Student: The target is a DUF3293 domain-containing protein from Burkholderiales, possibly a single domain of it: MWLLEEQPSRQRQPSPQPEGFLLPESAISPSLIQAYLAADYRVDAELPFTLKVGVFSEPLAHLLQRHQSDCAAYLTACNPLGRDVGDIENAARQAELSRELKGRSLRFIDGVGLDSQSEETQKWPGEVSFLVLGLSLEASRALGRKHEQNALIWCGKDAVPQLVLLR

The starting binder is a nanobody: EVQLVESGGGLVQPGGSLRLSCAASGRTFSLYSFGWFRQAPGQEREFVALIFYSGSLTDYSDSAKGRFTISRDNAKNTVYLQMNSLKPEDTGVYFCAAGRIGSKKWDYWGQGTQVTVSS

Predicted starting complex, target first:
């Protein structure tokens, strides 16, 4: 068995117990990782669809085949490191990401990341994102790190989205 | 800061139609997602419909699907809710809300417009 896609970014920590101790074993909190795993990743394609981590997406598979792409990434430049930086900075960040994708001649589609709180997830406006066709896993990691993101979603030909932690 | 003003509410018979409008002023309209919510007396406010900043991506409550259509007109800075096949349970105050790009909450709310569906 190899459940091994892990990139263990944990470093060895001293084992201190003070209340002020916050040395990260992972730079991303477990609750935030759970939120990413559970989120809805909406795609504003001609026929809109939703991606879920670990769940095969027939519409994504069709989209990949239609555009002869072997992979896709779902990412944003908004809210670096999970911090709400406001609408002006987020719009500027997303515009820069858009320019980078256009400069690489990559096809991308608007998307919105939504909290997984069941029906209540439908009660907030979501986080602007892009579904980018043909962006390799390594290029996706580089782009996500450049834009100071905690994570992104990536799939290969199997159209099964996976969470990729960048820290 | 965005100001939202709803209009178009009123009294209508069951099976009738109404079109609600939400006029937005202030900052750049295209950077916001918009939602419609409603609240009946004695009940909690509930989600009705959402249109994302991209304009094509929408979402609806189960009770609204198939009967209501949300849309936006960026040239007029206005969001619409077309309500068809209205039922008495659709009665309530309808609120427009706006959320900033990247926000995890609805930042701005209108004052609401009354919709009454009664025979």
């Amino acid at each position: 068995m190899w459940l091994l896609e892990e990139q263990p970014s944990r470093q060895r920590q001293p084992s201190p117990q003070p209340e002020g101790f916050l040395l990260p074993e992972s730079a991303i909190s477990p609750s935030l990782i759970q939120a990413y795993l559970a989120a809805d990743y909406r795609v504003d394609a001609e026929l809109p669809f939703t991606l879920k981590v670990g769940v095969f997406s027939e519409p994504l598979a069709h989209l990949l085949q239609r555009h002869q792409s072997d992979c896709a990434a779902y990412l944003t430049a908004c809210n670096p490191l999970g911090r709400d930086v406001g609408d002006i900075e987020n719009a500027a960040r997303q515009a820069e990401l858009s320019r980078e994708l256009k400069g690489r001649s990559l096809r991308f589609i608007d998307g919105v990341g939504l909290d997984s709180q069941s029906e209540e997830t439908q009660k907030w406006p979501g986080e602007v994102s892009f579904l980018v066709l043909g962006l390799s896993l390594e290029a996706s990691r580089a782009l996500g790190r450049k834009h100071e993101q905690n994570a992104l979603i990536w799939c290969g030909k199997d159209a099964v989205p996976q969470l990729v932690l960048l820290r | 800061e965005v100001q939202l003003v709803e209009s178009g509410g009123g009294l209508v018979q069951p099976g009738g139609s109404l079109r609600l409008s939400c006029a937005a002023s202030g900052r750049t309209f295209s950077l916001y997602s918009f939602g419609w919510f409603r609240q009946a007396p004695g009940q909690e406010r509930e989600f009705v419909a959402l249109i994302f900043y991209s304009g094509s991506l929408t979402d609806y409550s189960d009770s609204a699907k198939g009967r209501f259509t949300i849309s936006r007109d960026n040239a007029k800075n206005t969001v619409y809710l077309q309500m068809n096949s209205l039922k008495p349970e659709d009665t309530g105050v309808y609120f427009c809300a706006a959320g900033r790009i990247g926000s995890k909450k609805w930042d701005y709310w209108g004052q609401g417009t009354q919709v009454t569906v009664s025979s």

Where do they meet?

Tutor: The site includes target strands carrying Arg42, Val112 and Val128, a helix with Asp87 and Ala91, and loops bearing Asp44, Asp84 and Lys123 through Gly126. The binder's CDR2 lies against the strands, while CDR1 and CDR3 reach the helix and loops. Numbering is sequential along each chain, without an antibody scheme. All structures and binding effects here are model predictions, and experiments might disagree.

Student: Each change is made on the reference, the best design so far. Should tyrosine in place of the binder's Phe52, in CDR2, bind worse than the start?

Tutor: No, it is predicted to bind better, and becomes the reference. The ring stays against the target's Val112 and Leu114 but leaves Pro125. Elsewhere, binder Asp62 gains a backbone hydrogen bond to target Glu120, while binder Thr58 loses one to Arg42. The new hydroxyl has no clear partner here, so the cause is uncertain.

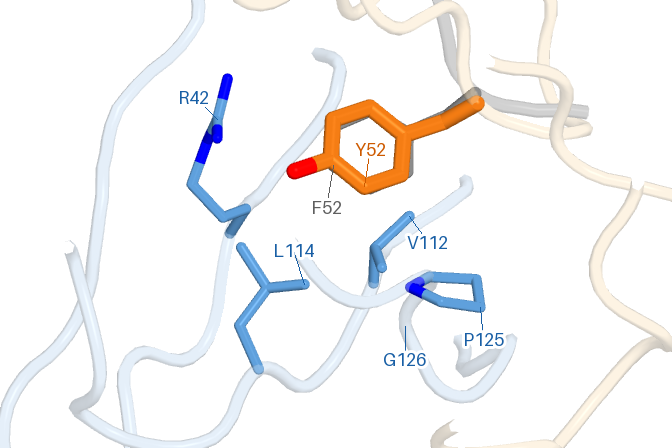
Tyrosine in place of Phe52 near Arg42, Val112, Leu114 and Pro125, with the old side chain gray, the new one orange and target residues blue. Here and below, any dashes link polar atoms that lie close in one sampled model; some don't hold up in repeat predictions, and the text doesn't count them.

Student: Do lysine in place of Arg100 and leucine in place of Ser103, both in CDR3, raise, lower or preserve binding?

Tutor: They preserve predicted binding, so the reference stays. Lysine still touches the target's Asp87 but lacks arginine's salt bridge to Asp84. Leucine now rests against Asp84, whereas serine only grazed Pro125 and Gly126. Loss and gain may cancel.

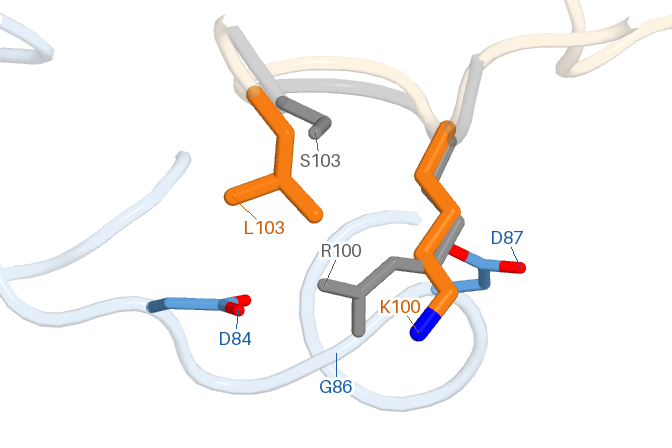
Lysine in place of Arg100 and leucine in place of Ser103, near target Asp84 and Asp87.

Student: True or false: leucine in place of CDR2's Tyr53, with arginine in place of CDR3's Gly102, strengthens binding.

Tutor: False; predicted binding is far weaker, with no reliable placement on the target. Tyr53 covered the target's Val112 and Val128 and hydrogen bonded to the backbone of Gly111 and Ser129. Gly102's backbone bonded to Asn79. Losing the ring or crowding the glycine's space could be responsible.

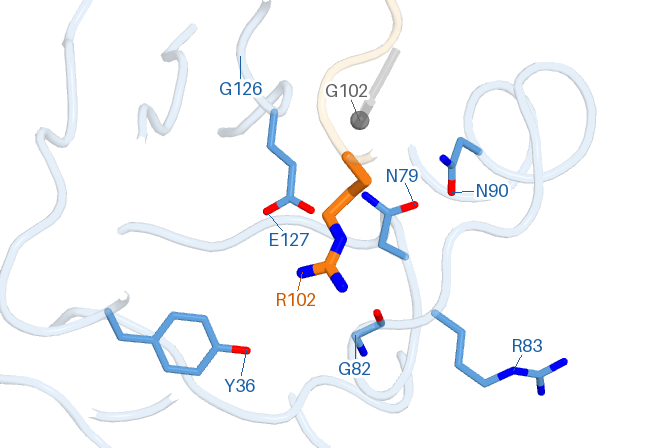
Arginine in place of Gly102, laid onto the reference pose near target Asn79, Asn90 and Gly126.

Student: Should tryptophan in place of Ser103 and glycine in place of Asp107, both in CDR3, bind worse?

Tutor: No, the pair is predicted to bind better and is carried forward. Tryptophan lays its broad ring against the target's Asn79 and Asp84, and binder Ile101 and Tyr108 gain hydrogen bonds to Asp87. Position 107 has no steady contact either way, though glycine removes a negative charge and adds flexibility. Either change could be helping.

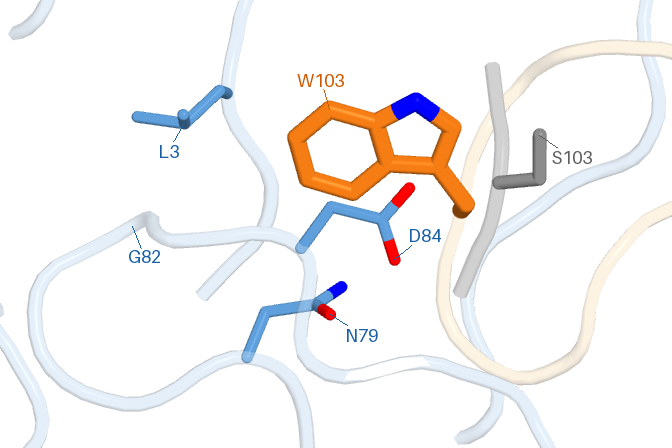
Tryptophan in place of Ser103, near target Asn79 and Asp84.

Student: What does alanine in place of Gly99, in CDR3, do to binding?

Tutor: It sharply lowers predicted binding, leaving no convincing complex. Glycine only brushed the target's Pro125, so lost contacts explain little. Perhaps there is no room for a methyl group, or the loop needs backbone angles that favor glycine.

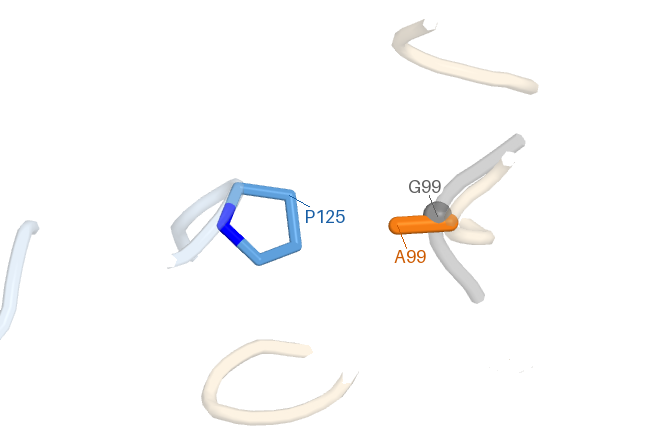
Alanine in place of Gly99, beside target Pro125.

Student: True or false: glycine in place of Tyr52, with leucine in place of CDR3's Ile101, strengthens binding.

Tutor: False; binding is predicted to fall steeply, and the pose becomes uncertain. Glycine removes the ring covering the target's Val112 and Leu114. Leucine reshapes a side chain that fitted against Asp87, Asn90 and Ala91. Their effects cannot be separated.

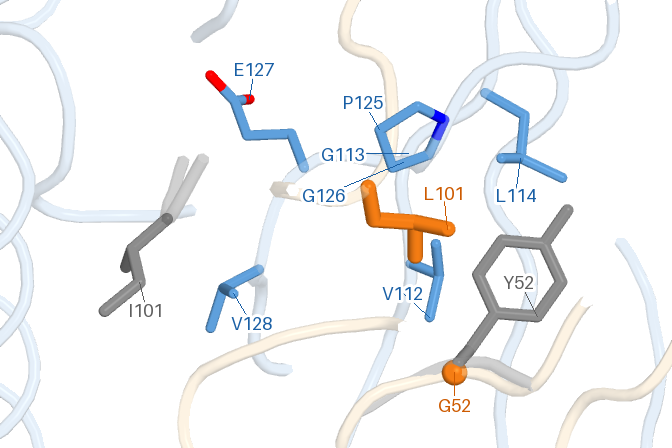
Glycine in place of Tyr52 and leucine in place of Ile101, laid onto the reference pose near target Val112, Leu114 and Val128.

Student: Should arginine in place of Tyr53 bind worse than the reference?

Tutor: Yes, far worse in the prediction. Arginine forms a salt bridge with the target's Asp110 but gives up tyrosine's backbone bonds and its contact with both valines. Binder Leu31 and Tyr32 also lose the helix. A charge pair apparently cannot replace the ring's fit.

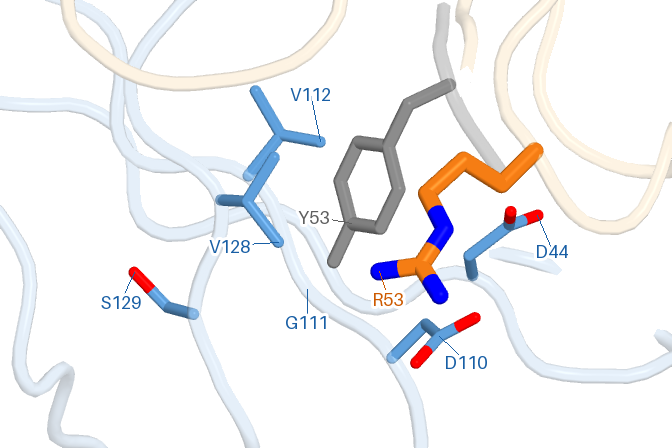
Arginine in place of Tyr53, near target Asp110, Val112 and Val128.

Student: Does arginine in place of Ile101 raise, lower or preserve binding?

Tutor: It greatly lowers predicted binding. Arginine keeps the backbone bond to the target's Asn90 and reaches Val128, but loses the bond to Asp87 and isoleucine's snug seat on the helix. That spot seems to suit a compact hydrophobic residue, despite the acid nearby.

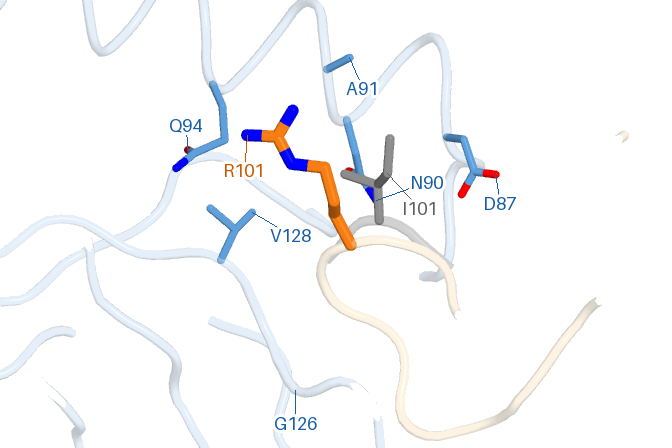
Arginine in place of Ile101, near target Asp87, Asn90, Ala91 and Val128.

Student: True or false: phenylalanine in place of Tyr53, with threonine in place of Trp103, strengthens binding.

Tutor: False; predicted binding is essentially unchanged, and the reference stays. Phenylalanine loses the hydrogen bonds but still lies against the target's Asp110, Val112 and Val128. Threonine retains Asp84 and loses Asn79. This suggests the ring at 53 matters more than its hydroxyl, although the changes could offset each other.

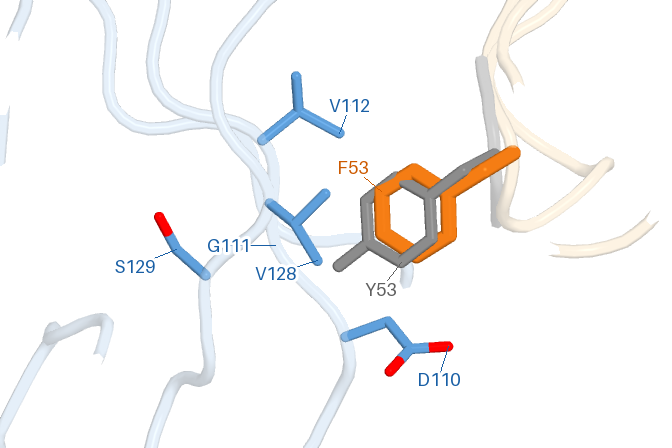
Phenylalanine in place of Tyr53, near target Asp110, Val112 and Val128.

Student: Should proline in place of Leu57, in CDR2, bind worse?

Tutor: Yes, it is expected to be much worse, with no dependable docking. Leucine nestled among the target's Arg42, Asp44, Pro48 and Val112. Proline has less reach and constrains the backbone, which may distort CDR2.

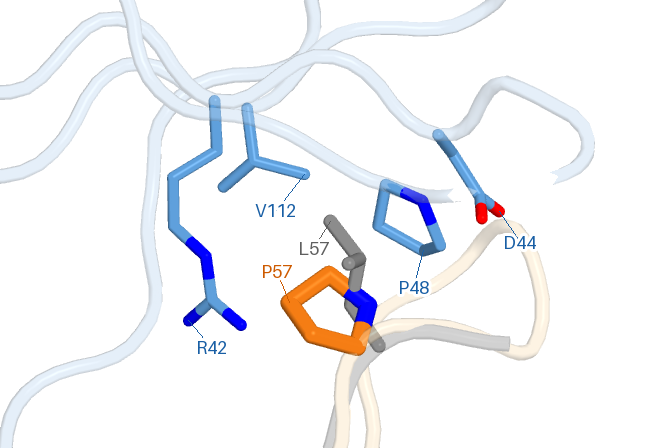
Proline in place of Leu57, laid onto the reference pose near target Arg42, Asp44, Pro48 and Val112.

Student: Which way does asparagine in place of Ser54, in CDR2, move binding?

Tutor: Far downward in the prediction, and no trustworthy pose emerges. Serine sat against the target's Asp44 and Asp110, hydrogen bonding to Asp44. Asparagine can also donate hydrogen bonds, so its extra bulk is the likelier problem.

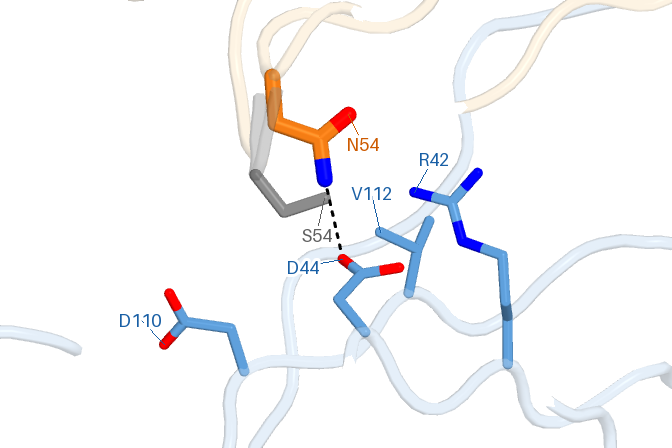
Asparagine in place of Ser54, near target Asp44 and Asp110.

Student: True or false: arginine in place of Ser54 strengthens binding.

Tutor: False; modelled binding gets much weaker. Arginine makes a salt bridge with the target's Asp110 but loses Asp44, and neighboring binder Tyr53 loses its bond to Ser129. The long side chain seems to disturb the local fit despite its complementary charge.

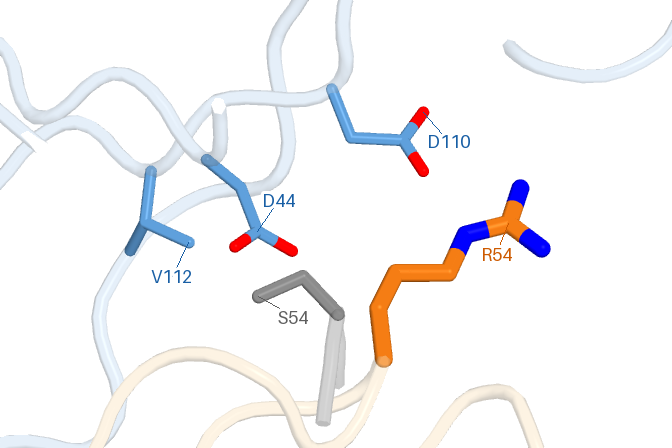
Arginine in place of Ser54, near target Asp44, Asp110 and Val112.

Student: Should leucine in place of Tyr53, on its own, bind worse?

Tutor: Yes, far worse by prediction. Of tyrosine's target partners, leucine keeps only Val128, and binder Ser54 sits less closely against Asp44 and Asp110. Hydrophobicity without a flat ring appears insufficient. This change could account for the earlier loss alongside Arg102, whose own effect remains unknown.

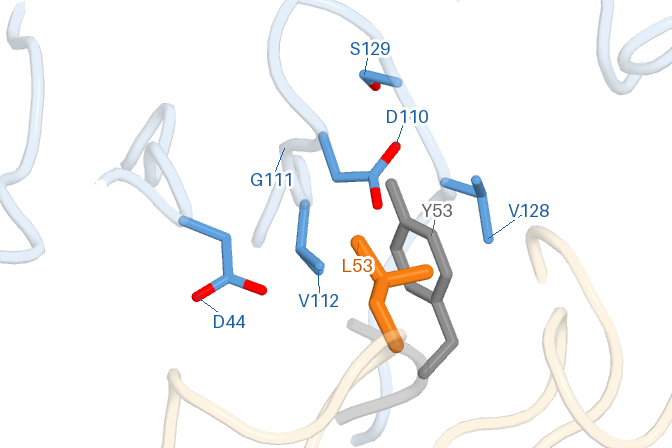
Leucine in place of Tyr53, near target Asp110, Val112 and Val128.

Student: Do phenylalanine in place of Tyr52 and isoleucine in place of Ser54 raise, lower or preserve binding?

Tutor: They lower predicted binding severely, with no settled pose. Phenylalanine covered the target's Val112 and Leu114 in the starting design, so suspicion falls more on isoleucine, which is bulky and has no hydroxyl for Asp44. The pair does not prove it.

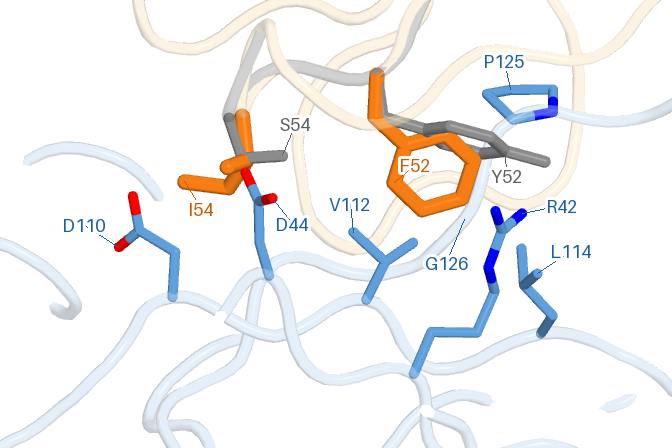
Phenylalanine in place of Tyr52 and isoleucine in place of Ser54, laid onto the reference pose near target Asp44, Asp110, Val112 and Leu114.

Student: True or false: tryptophan in place of CDR2's Leu50, with isoleucine in place of Ser54, strengthens binding.

Tutor: False; predicted binding is much weaker, again without a credible complex. Leu50 lightly touched the target's Lys123, Trp124 and Pro125, and tryptophan might crowd them. Isoleucine again removes the hydroxyl serving Asp44, so tryptophan cannot be judged separately.

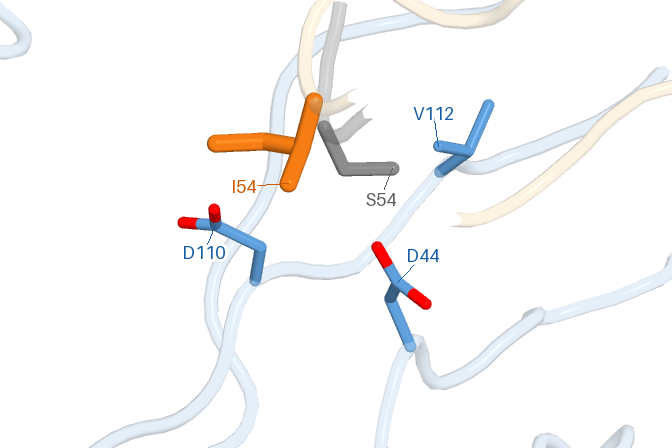
Isoleucine in place of Ser54, laid onto the reference pose near target Asp44, Asp110 and Val112.

Student: Should aspartate in place of Ser30, in CDR1, bind worse?

Tutor: No, it is predicted to bind better and becomes the reference. Neither residue makes steady contact with the target, so contacts do not explain the gain. An effect on loop shape or longer-range electrostatics is possible.

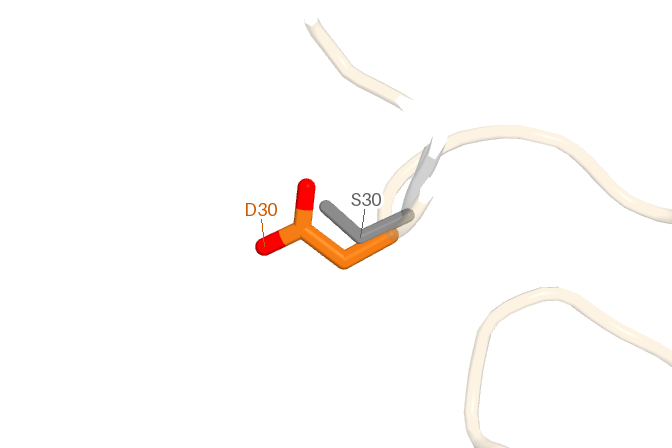
Aspartate in place of Ser30, with no target residue close enough to draw.

Student: What does asparagine in place of Tyr53 do to binding?

Tutor: It lowers predicted binding a great deal. Asparagine just grazes the target's Val128, whereas tyrosine spanned Asp110 through Val112 and bonded to the backbone of Gly111 and Ser129. It is probably too short and polar for this patch.

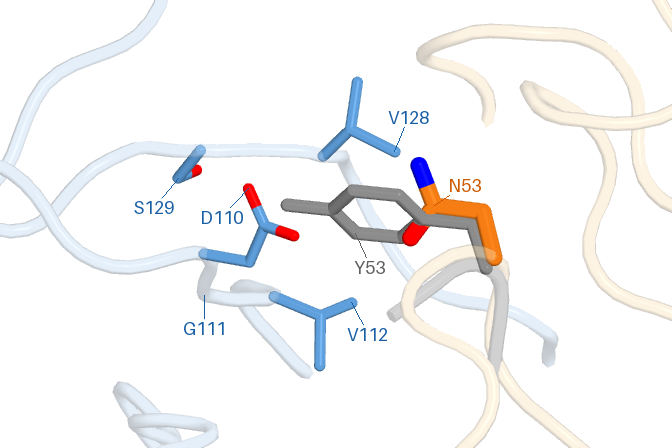
Asparagine in place of Tyr53, near target Gly111, Val112, Val128 and Ser129.

Student: True or false: histidine in place of Ser54 strengthens binding.

Tutor: False; computed binding is far weaker. Histidine keeps the hydrogen bond to the target's Asp44 and still touches Asp110, so the contacts give no explanation. Size is a plausible cause, since every replacement here is larger than serine.

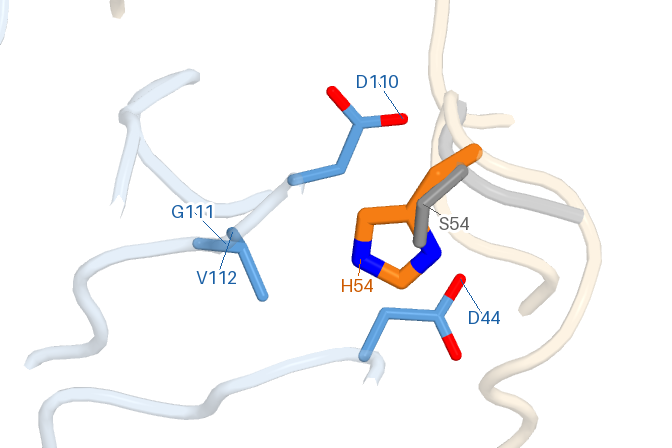
Histidine in place of Ser54, near target Asp44 and Asp110.

Student: Which design is best overall?

Tutor: The one carrying Asp30, Tyr52, Trp103 and Gly107. It is predicted to bind far better than the start, with moderate confidence in its interface. Its sequence is: EVQLVESGGGLVQPGGSLRLSCAASGRTFDLYSFGWFRQAPGQEREFVALIYYSGSLTDYSDSAKGRFTISRDNAKNTVYLQMNSLKPEDTGVYFCAAGRIGWKKWGYWGQGTQVTVSS

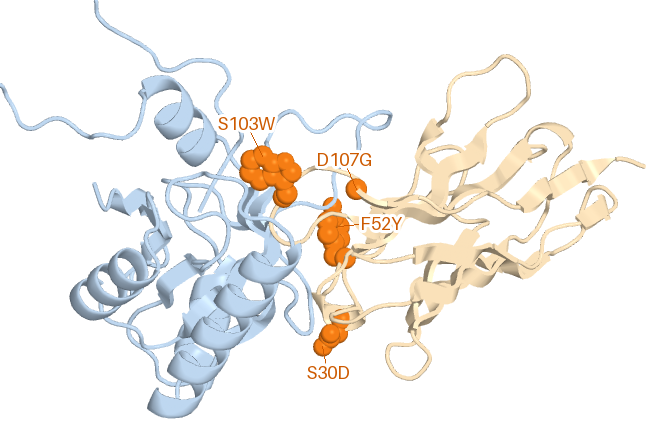
The final complex, with the target pale blue, the binder pale orange and side chains that differ from the start as orange spheres.

Student: What does this target want from a binder?

Tutor: The predictions favor aromatic rings at binder positions 52 and 53, over the target's Val112, Leu114 and Val128. Tyrosine is preferred at 52, where it hydrogen bonds to Arg42 in the final model, and phenylalanine may serve at 53. They also favor little Ser54 beside target Asp44, with Leu57 nearby.

In CDR3, they favor glycine at 99 and isoleucine at 101 against the target's helix. Binder Arg100 pairs with target Asp84 and Asp87, though it and position 103 look more tolerant. Trp103 and Gly107 help as a pair, and Asp30 helps for unclear reasons.

The predictions argue against losing the ring at 53, enlarging 54 or 99, and placing proline at 57. They also discourage adding arginine simply because an acid is close: at 53 and 54 the salt bridge forms, yet predicted binding falls sharply.